# Nanobody variants against ribonuclease HII

The target was ribonuclease HII from a Candidatus Saccharibacteria bacterium.

Target sequence: MRLENSLRRDGKLFVCGIDEVGRGCLAGPLVAAAVILPANWRKPLKDSKLLSAQMREELNEYILEKSLASGIGWVDNFDVDELGLTQSVRLAYMRALEDMNSGFSIAVIDGNYNYLDDFEVAQTLIKADQKVSCVAAASIIAKVARDKYMSKQSEIHPEYDFIKNVGYGTKKHREALMNNGLTSLHRKSFCKAFL

Starting nanobody (both chains numbered sequentially): QVQLQESGGGSVQPGGSLTLSCAASGYTDSIKAMGWFRQAPGKENEGVAAIEIKSGSTTYADSVKGRFTISRDNAKDTVYLRMNSLKPEDTAIYYCASLNVDVRPPFGGLYWGQGTQVTVSS

Computed backbone of the complex, before any changes:
């Protein structure tokens, strides 16, 4: 909570963390989450991609129970193709904030680009998902939601190894594209090099 | 909807004390935290103190830490700001605000009271 406490001492009393998952995927949606944590939060949160699936789901349940507010925003693969990545991340963030349906004083965004600079009070921090508890919480929520979606899609499209790659362009996924072509989940604009 | 009503503002000399109160009414079950913000002439709105409803955890801006105390009446939807050792730079309109999880426009919006003036002058 070190950054959150510093922002609170500077008069930004309600700190919201925002992060997205699925930005670089060849298939599936882009998912974002927004989270406001209690000021006395003490549970260690790790980068969501370093956790076991079971541990991540347990933390997800704890975060949803204990957070002051949270929300999830979805942008499907068709919209990612049509809008491009920058506008899709912005839309996912706006949908996460709308779903959270709560006010905040400042948003902390993972990375170096402020997708909310026109509409919201926001700042960026590189590797915020590793440094800032509310951003780490957002990363976990988005990851759990997206991974569950891709796990269900692996039952419909078993050839693409979605259960393991969750839509990222692994060697096995790229080989499946070359052998079987695109599904309705694939982002056509991201897959050109593999066809 | 939630309505917030501040009271207790006024004029004091430097070193004086005031206590502000903020009563919440309406759909108060949606409130997760309440806080005090202030806006001095020509300056941006700044958060001063907040209290979380479930935990009772409090947060203070550095500018007021050790001088101001936020508290909540457990039997009522009312928060207080006890302001001690007041300085001329504390002169501002003080607004009560609530963090809600419903109905408000999302992007940075809080529920706000109408404000109460605090003036600290010699």
């Amino acid at each position: 909570m070190r950054l959150e406490n510093s922002l609170r001492r500077d008069g930004k009393l309600f700190v919201c963390g925002i992060d997205e998952v699925g930005r670089g995927c060849l298939a599936g949606p882009l998912v974002a989450a927004a989270v406001i944590l209690p000021a006395n939060w003490r549970k260690p949160l790790k980068d969501s991609k370093l956790l076991s699936a079971q541990m991540r789901e347990e933390l997800n349940e704890y975060i949803l129970e204990k957070s002051l507010a949270s929300g999830i925003g979805w942008v499907d693969n068709f919209d990612v193709d049509e809008l491009g990545l920058t506008q899709s991340v912005r839309l996912a963030y706006m949908r996460a904030l709308e779903d959270m349906n709560s006010g905040f004083s400042i948003a902390v965004i993972d990375g170096n680009y402020n997708y909310l600079d026109d509409f919201e009070v926001a700042q960026t921090l590189i590797k915020a998902d590793q440094k800032v508890s509310c951003v780490a919480a957002a990363s976990i929520i988005a990851k759990v939601a997206r991974d569950k979606y891709m796990s269900k899609q692996s039952e419909i499209h078993p050839e693409y190894d979605f259960i393991k790659n969750v839509g990222y362009g692994t060697k096995k996924h790229r080989e499946a594209l070359m052998n079987n072509g695109l599904t309705s989940l694939h982002r056509k604009s991201f897959c050109k090099a593999f066809l | 909807q939630v309505q917030l009503q501040e009271s207790g503002g006024g004029s004091v000399q430097p070193g004086g004390s005031l206590t502000l109160s903020c009563a919440a009414s309406g759909y108060t079950d949606s409130i997760k935290a309440m806080g005090w913000f202030r806006q001095a002439p020509g300056k941006e709105n700044e958060g001063v103190a907040a209290i979380e409803i479930k935990s009772g955890s409090t947060t203070y801006a550095d500018s007021v830490k050790g001088r101001f105390t936020i508290s909540r009446d457990n039997a009522k939807d009312t928060v207080y700001l006890r302001m001690n050792s007041l300085k001329p730079e504390d002169t501002a309109i003080y607004y009560c605000a609530s963090l809600n999880v419903d109905v408000r426009p999302p992007f940075g919006g809080l529920y706000w009271g109408q404000g109460t003036q605090v003036t600290v002058s010699s």

All structures and effects on binding were computed, and none was measured experimentally.

## Step 1: p.Ser55Ala + p.Val103Ile

Together, p.Ser55Ala in CDR2 and p.Val103Ile in CDR3 left predicted affinity essentially unchanged. Before and after, binder residue 55 only grazed target Asn40, and binder residue 103 only grazed target Asn101. Binder Ser57 gained a hydrogen bond to Asn40, without evident benefit. The starting design remained the baseline.

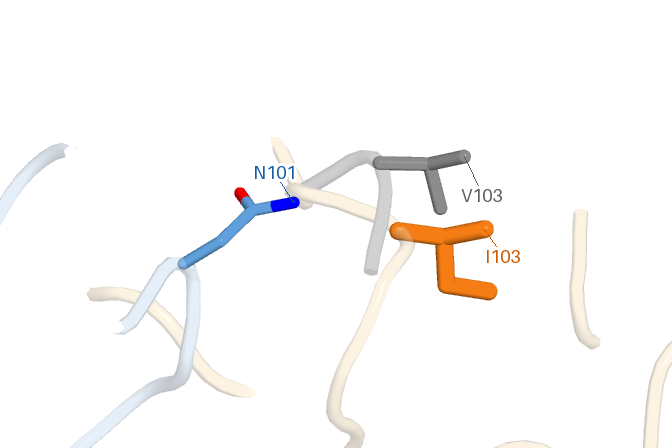
The p.Val103Ile change beside target Asn101, with the old side chain in gray, the new one in orange and target residues in blue. Throughout, dashed lines are the polar contacts of just the one model drawn; the text follows the consensus of the predictions, so the two can differ.

## Step 2: p.Phe107Trp

With p.Phe107Trp in CDR3, the nanobody was predicted to bind about as tightly as the baseline. Phe107 had rested against target Glu120, whereas tryptophan lay against target Met94, Leu97, Glu98 and Phe119. This largely hydrophobic patch accommodated the bigger ring, but the broader contact brought no net gain, and the change was dropped.

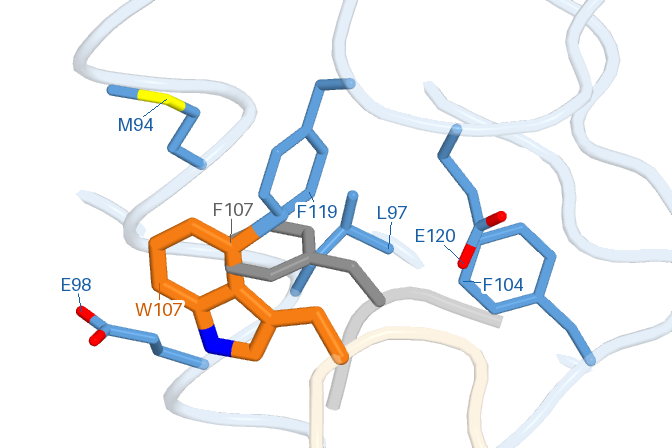
The p.Phe107Trp change with target Met94, Leu97, Glu98, Phe104, Phe119 and Glu120.

## Step 3: p.Leu99Gln

Predicted affinity fell sharply with p.Leu99Gln in CDR3. Leu99 had packed against target Phe14, Ile36, Leu68 and Gly103, and the variant could not be placed reliably on the target. A polar amide would probably find few hydrogen-bond partners among these nonpolar residues. Leucine was retained.

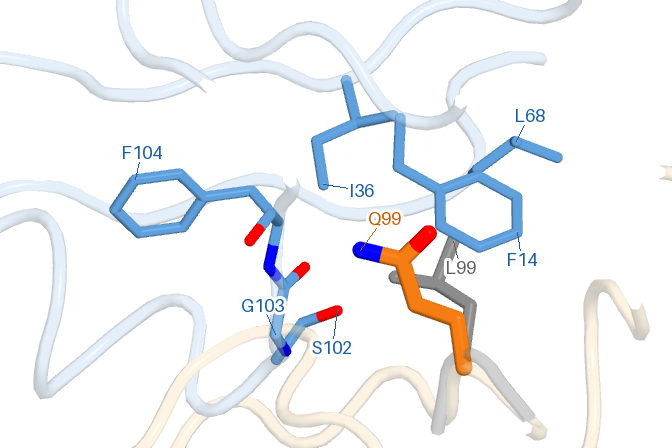
The p.Leu99Gln variant laid onto the earlier design's pose, near target Phe14, Ile36, Leu68 and Gly103.

## Step 4: p.Asp102Gly

The CDR3 change p.Asp102Gly increased predicted affinity. Aspartate had made only marginal contact with target Asn101, whereas glycine formed a backbone-to-backbone hydrogen bond with it. Glycine can adopt conformations that other residues disfavor, which may have let the binder loop approach the target loop more closely. This variant became the baseline.

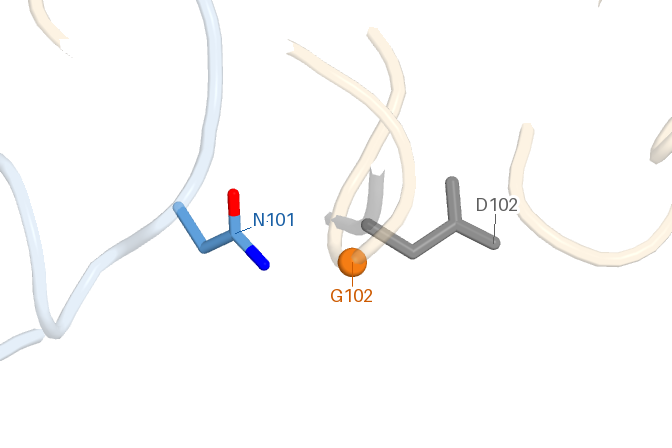
The p.Asp102Gly change beside target Asn101.

## Step 5: p.Ala50Ser

The nanobody carrying p.Ala50Ser in CDR2 was predicted to bind more weakly. Serine packed against target Leu13 and Phe14, just as alanine had, so lost contacts did not explain the result. The likely cost was burying a hydroxyl against hydrophobic side chains. The baseline kept alanine.

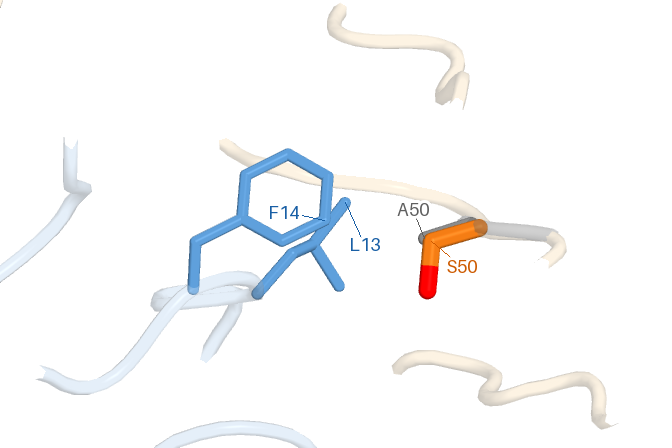
The p.Ala50Ser change with target Leu13 and Phe14.

## Step 6: p.Ser55Phe

Predicted affinity decreased with p.Ser55Phe. Serine had brushed target Asn40, and phenylalanine only brushed Asn40 and target Lys66, while binder Ser57 again gained a hydrogen bond to Asn40. The ring found little to pack against at this polar edge, although the contacts gave no clear cause for the decrease. The change was discarded.

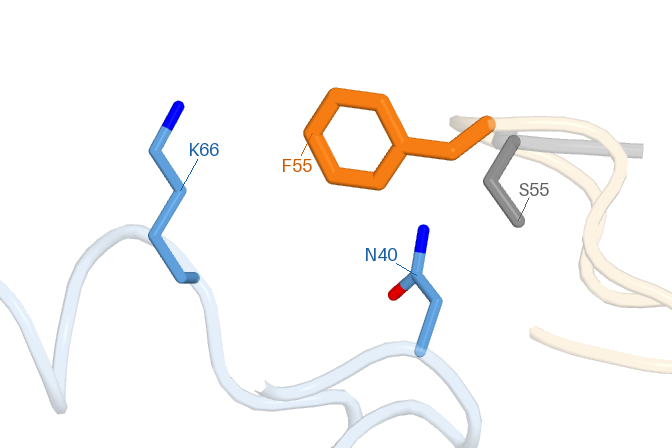
The p.Ser55Phe change near target Asn40 and Lys66.

## Step 7: p.Glu52Val

The CDR2 change p.Glu52Val was predicted to destabilize the complex severely. Glu52 had packed against target Pro38 and Leu68 and hydrogen-bonded to the backbone of target Ala39; valine kept only the Leu68 contact. Binder Phe37 also lost contact with target Phe14, and binder Leu99 with target Ile36. The site appeared to need both the reach and the polar tip of glutamate, which was retained.

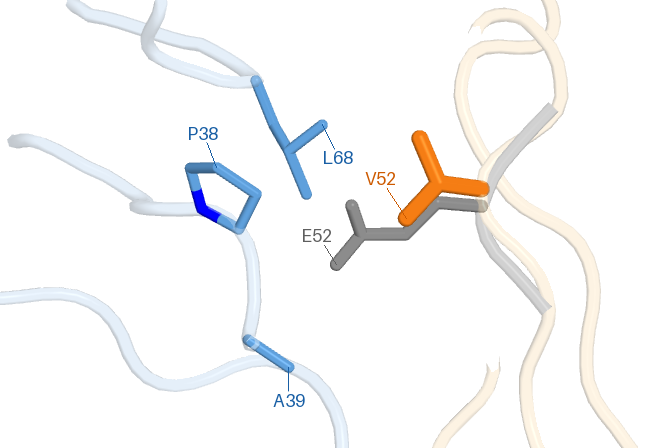
The p.Glu52Val change with target Pro38, Ala39 and Leu68.

## Step 8: p.Leu99Tyr

With p.Leu99Tyr, the nanobody was far less likely to bind, by the model. In the baseline, Leu99 contacted target Phe14, Ile36 and Gly103, but the variant had no dependable binding position. Tyrosine is bulkier than leucine and carries a hydroxyl, so this result and that for glutamine suggested a site suited to a medium-sized, nonpolar side chain. The baseline stood.

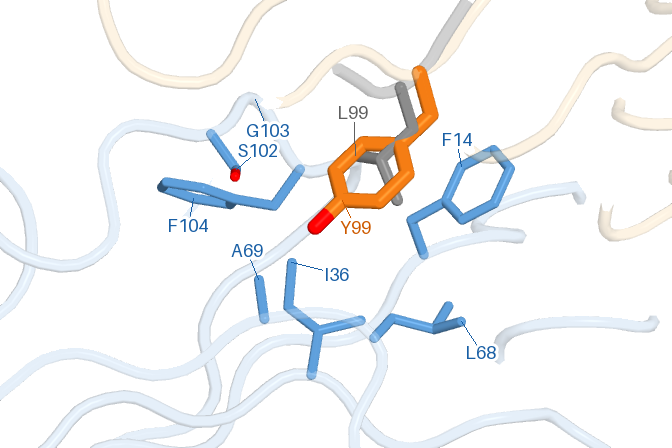
The p.Leu99Tyr change among target residues including Phe14, Ile36, Leu68 and Gly103.

## Step 9: p.Ala33Asn + p.Arg104Ser

Combining p.Ala33Asn in CDR1 with p.Arg104Ser in CDR3 caused a large fall in predicted affinity. Ala33 had packed against target Phe14, while Arg104 had lain against target Asn101 and Ser102 and hydrogen-bonded to the Ser102 backbone. The variant's placement was uncertain. A larger polar group beside Phe14, the loss of the arginine contacts, or both could have been responsible. Neither change was kept.

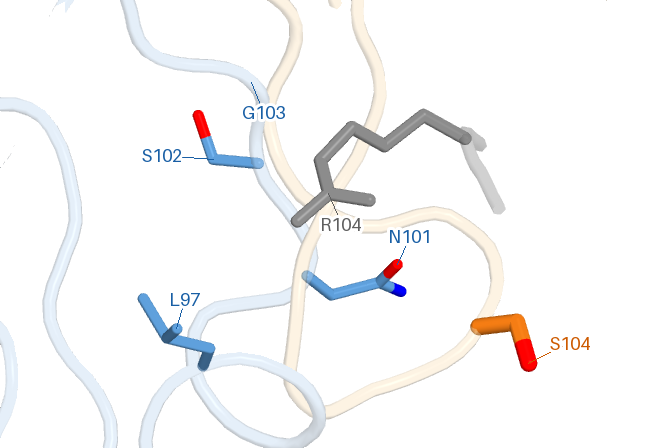
The p.Arg104Ser change, with the variant laid onto the earlier design's pose, near target Leu97, Asn101, Ser102 and Gly103.

## Step 10: p.Ser55Asp

The change p.Ser55Asp had no appreciable effect on predicted affinity. Aspartate turned serine's faint contact with target Asn40 into a hydrogen bond. Binder Ser57 also bonded to Asn40, and binder Arg104 to target Asn101. However, binder Lys54 came close to the like-charged target Lys66, which may have offset these gains. The baseline was unchanged.

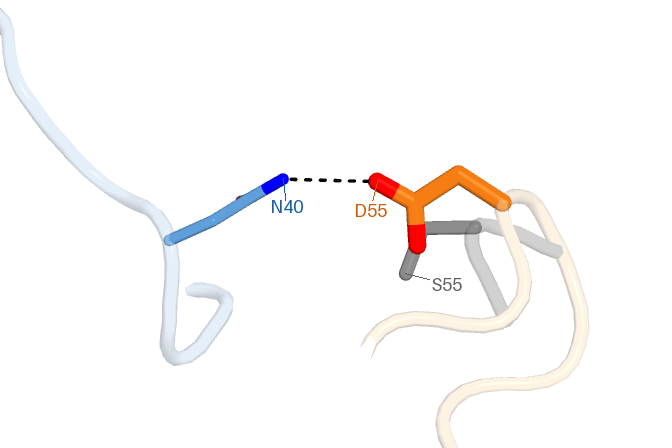
The p.Ser55Asp change beside target Asn40.

## Step 11: p.Ala33Ile

The p.Ala33Ile variant was predicted to bind much more weakly. Isoleucine kept alanine's contact with target Phe14 and reached target Leu68, and binder Arg104 gained contact with target Glu98. Elsewhere, packing was lost between binder Ala50 and target Phe14, binder Glu52 and target Leu68, and binder Leu99 and target Ile36. The branched side chain probably wedged its neighbors away from the target, so alanine stayed.

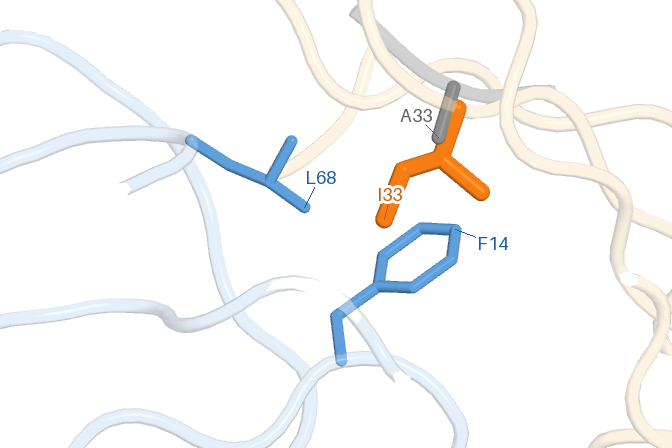
The p.Ala33Ile change with target Phe14 and Leu68.

## Step 12: p.Asn100Thr + p.Phe107Ile

The CDR3 pair p.Asn100Thr + p.Phe107Ile was predicted to stabilize the complex. The backbone of binder Asn100 had hydrogen-bonded to target Ser102, whereas threonine only skimmed target Asn101 and Ser102. Phe107 in this baseline packed against target Leu97 and Phe119, and isoleucine kept those contacts while adding target Glu98. A compact aliphatic side chain may have fitted against the target helix better, but neither change was tested alone. Both entered the baseline.

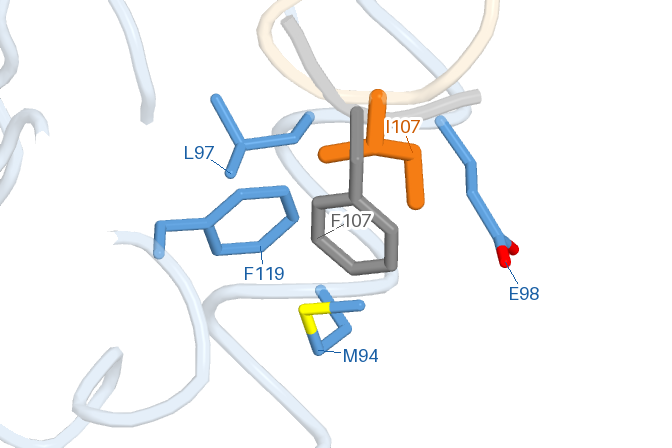
The p.Phe107Ile change with target Met94, Leu97, Glu98 and Phe119.

## Step 13: p.Ala50Phe

Predicted affinity decreased steeply with p.Ala50Phe. Alanine had fitted against target Leu13 and Phe14, and the model found no convincing arrangement for the variant. The ring was presumably too large for the space. Taken with the serine result, this pointed to a position that needed to be both small and nonpolar, and the change was rejected.

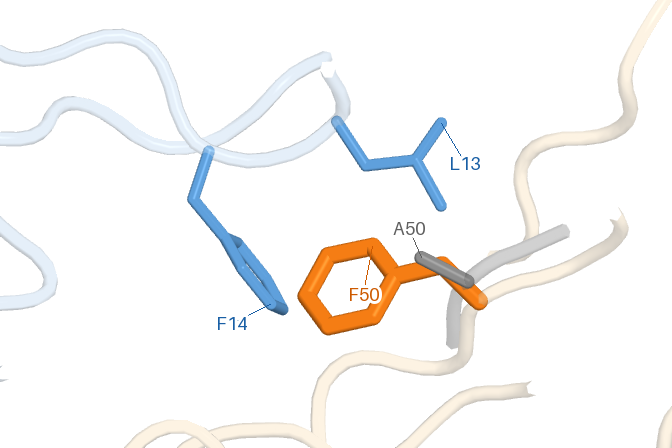
The p.Ala50Phe change with target Leu13 and Phe14.

## Step 14: p.Arg104Asn

Predicted affinity rose with p.Arg104Asn. In this baseline, arginine scarcely reached target Asn101, whereas asparagine hydrogen-bonded to it through both backbone and side chain. Binder Pro105 also gained packing against Asn101, and binder Ile107 against target Met94. The short amide, able to donate and accept hydrogen bonds, probably helped seat CDR3 against the target loop. The variant became the baseline.

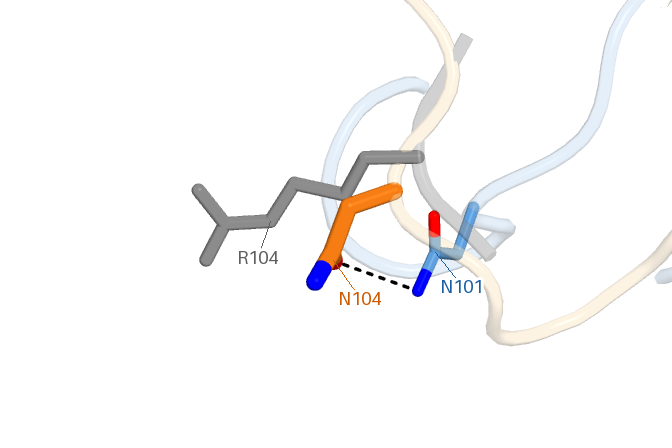
The p.Arg104Asn change beside target Asn101.

## Step 15: p.Leu110Lys

The CDR3 change p.Leu110Lys made the nanobody much less likely to bind, by the model. Leucine had packed against target Phe14 and Gly103, but lysine held no consistent contact with the target. Binder Leu99 also lost contact with Gly103, and binder Asn104 lost its hydrogen bonds to target Asn101. A charged side chain was probably unsuited to this nonpolar surface, and its introduction appeared to loosen the loop. Leucine was kept.

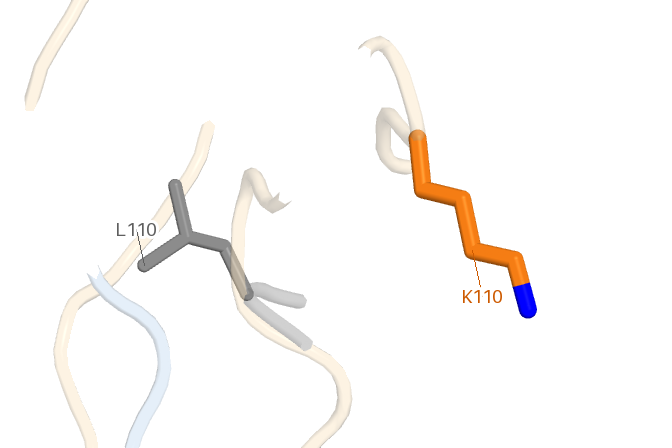
The p.Leu110Lys change, with the old binder laid onto the new pose and no target residue close enough to be drawn.

## Final design

The best design carried p.Asn100Thr + p.Asp102Gly + p.Arg104Asn + p.Phe107Ile, all in CDR3. It was predicted to bind far more tightly than the starting nanobody, and its interface was modelled with confidence.

Final sequence: QVQLQESGGGSVQPGGSLTLSCAASGYTDSIKAMGWFRQAPGKENEGVAAIEIKSGSTTYADSVKGRFTISRDNAKDTVYLRMNSLKPEDTAIYYCASLTVGVNPPIGGLYWGQGTQVTVSS

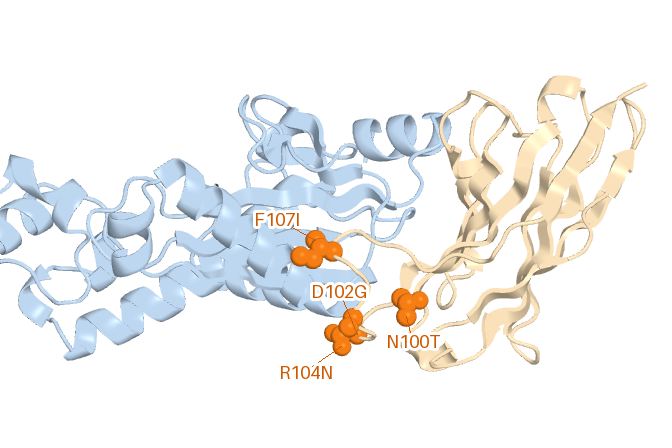
The final complex, with the target in pale blue, the binder in pale orange and the side chains that differ from the start as orange spheres.

## What the predictions favored

The predictions favored close, nonpolar packing around target Phe14. This meant small side chains at binder Ala33 and Ala50, and leucines at binder positions 99 and 110. Binder Glu52 supplied a long side chain with a polar tip that reached the backbone of target Ala39. The framework also contributed contacts that were never varied: Phe37 against target Leu13 and Phe14, and backbone hydrogen bonds from Gly47 and Asp62 to target Gly11 and Arg9, respectively.

Along the target loop from Asn101 to Phe104, the model favored a hydrogen-bonded CDR3, with glycine at binder position 102 and asparagine at 104, alongside backbone bonds from binder Gly108 and Gly109. Binder position 107 accepted several hydrophobic side chains, and isoleucine, introduced together with Thr100, packed against target Met94, Leu97, Glu98 and Phe119.

The changes to avoid, by these predictions, were added bulk at binder positions 33, 50 and 99, polar or charged groups at 50, 99 and 110, a short nonpolar replacement for Glu52, and an aromatic ring at the peripheral position 55.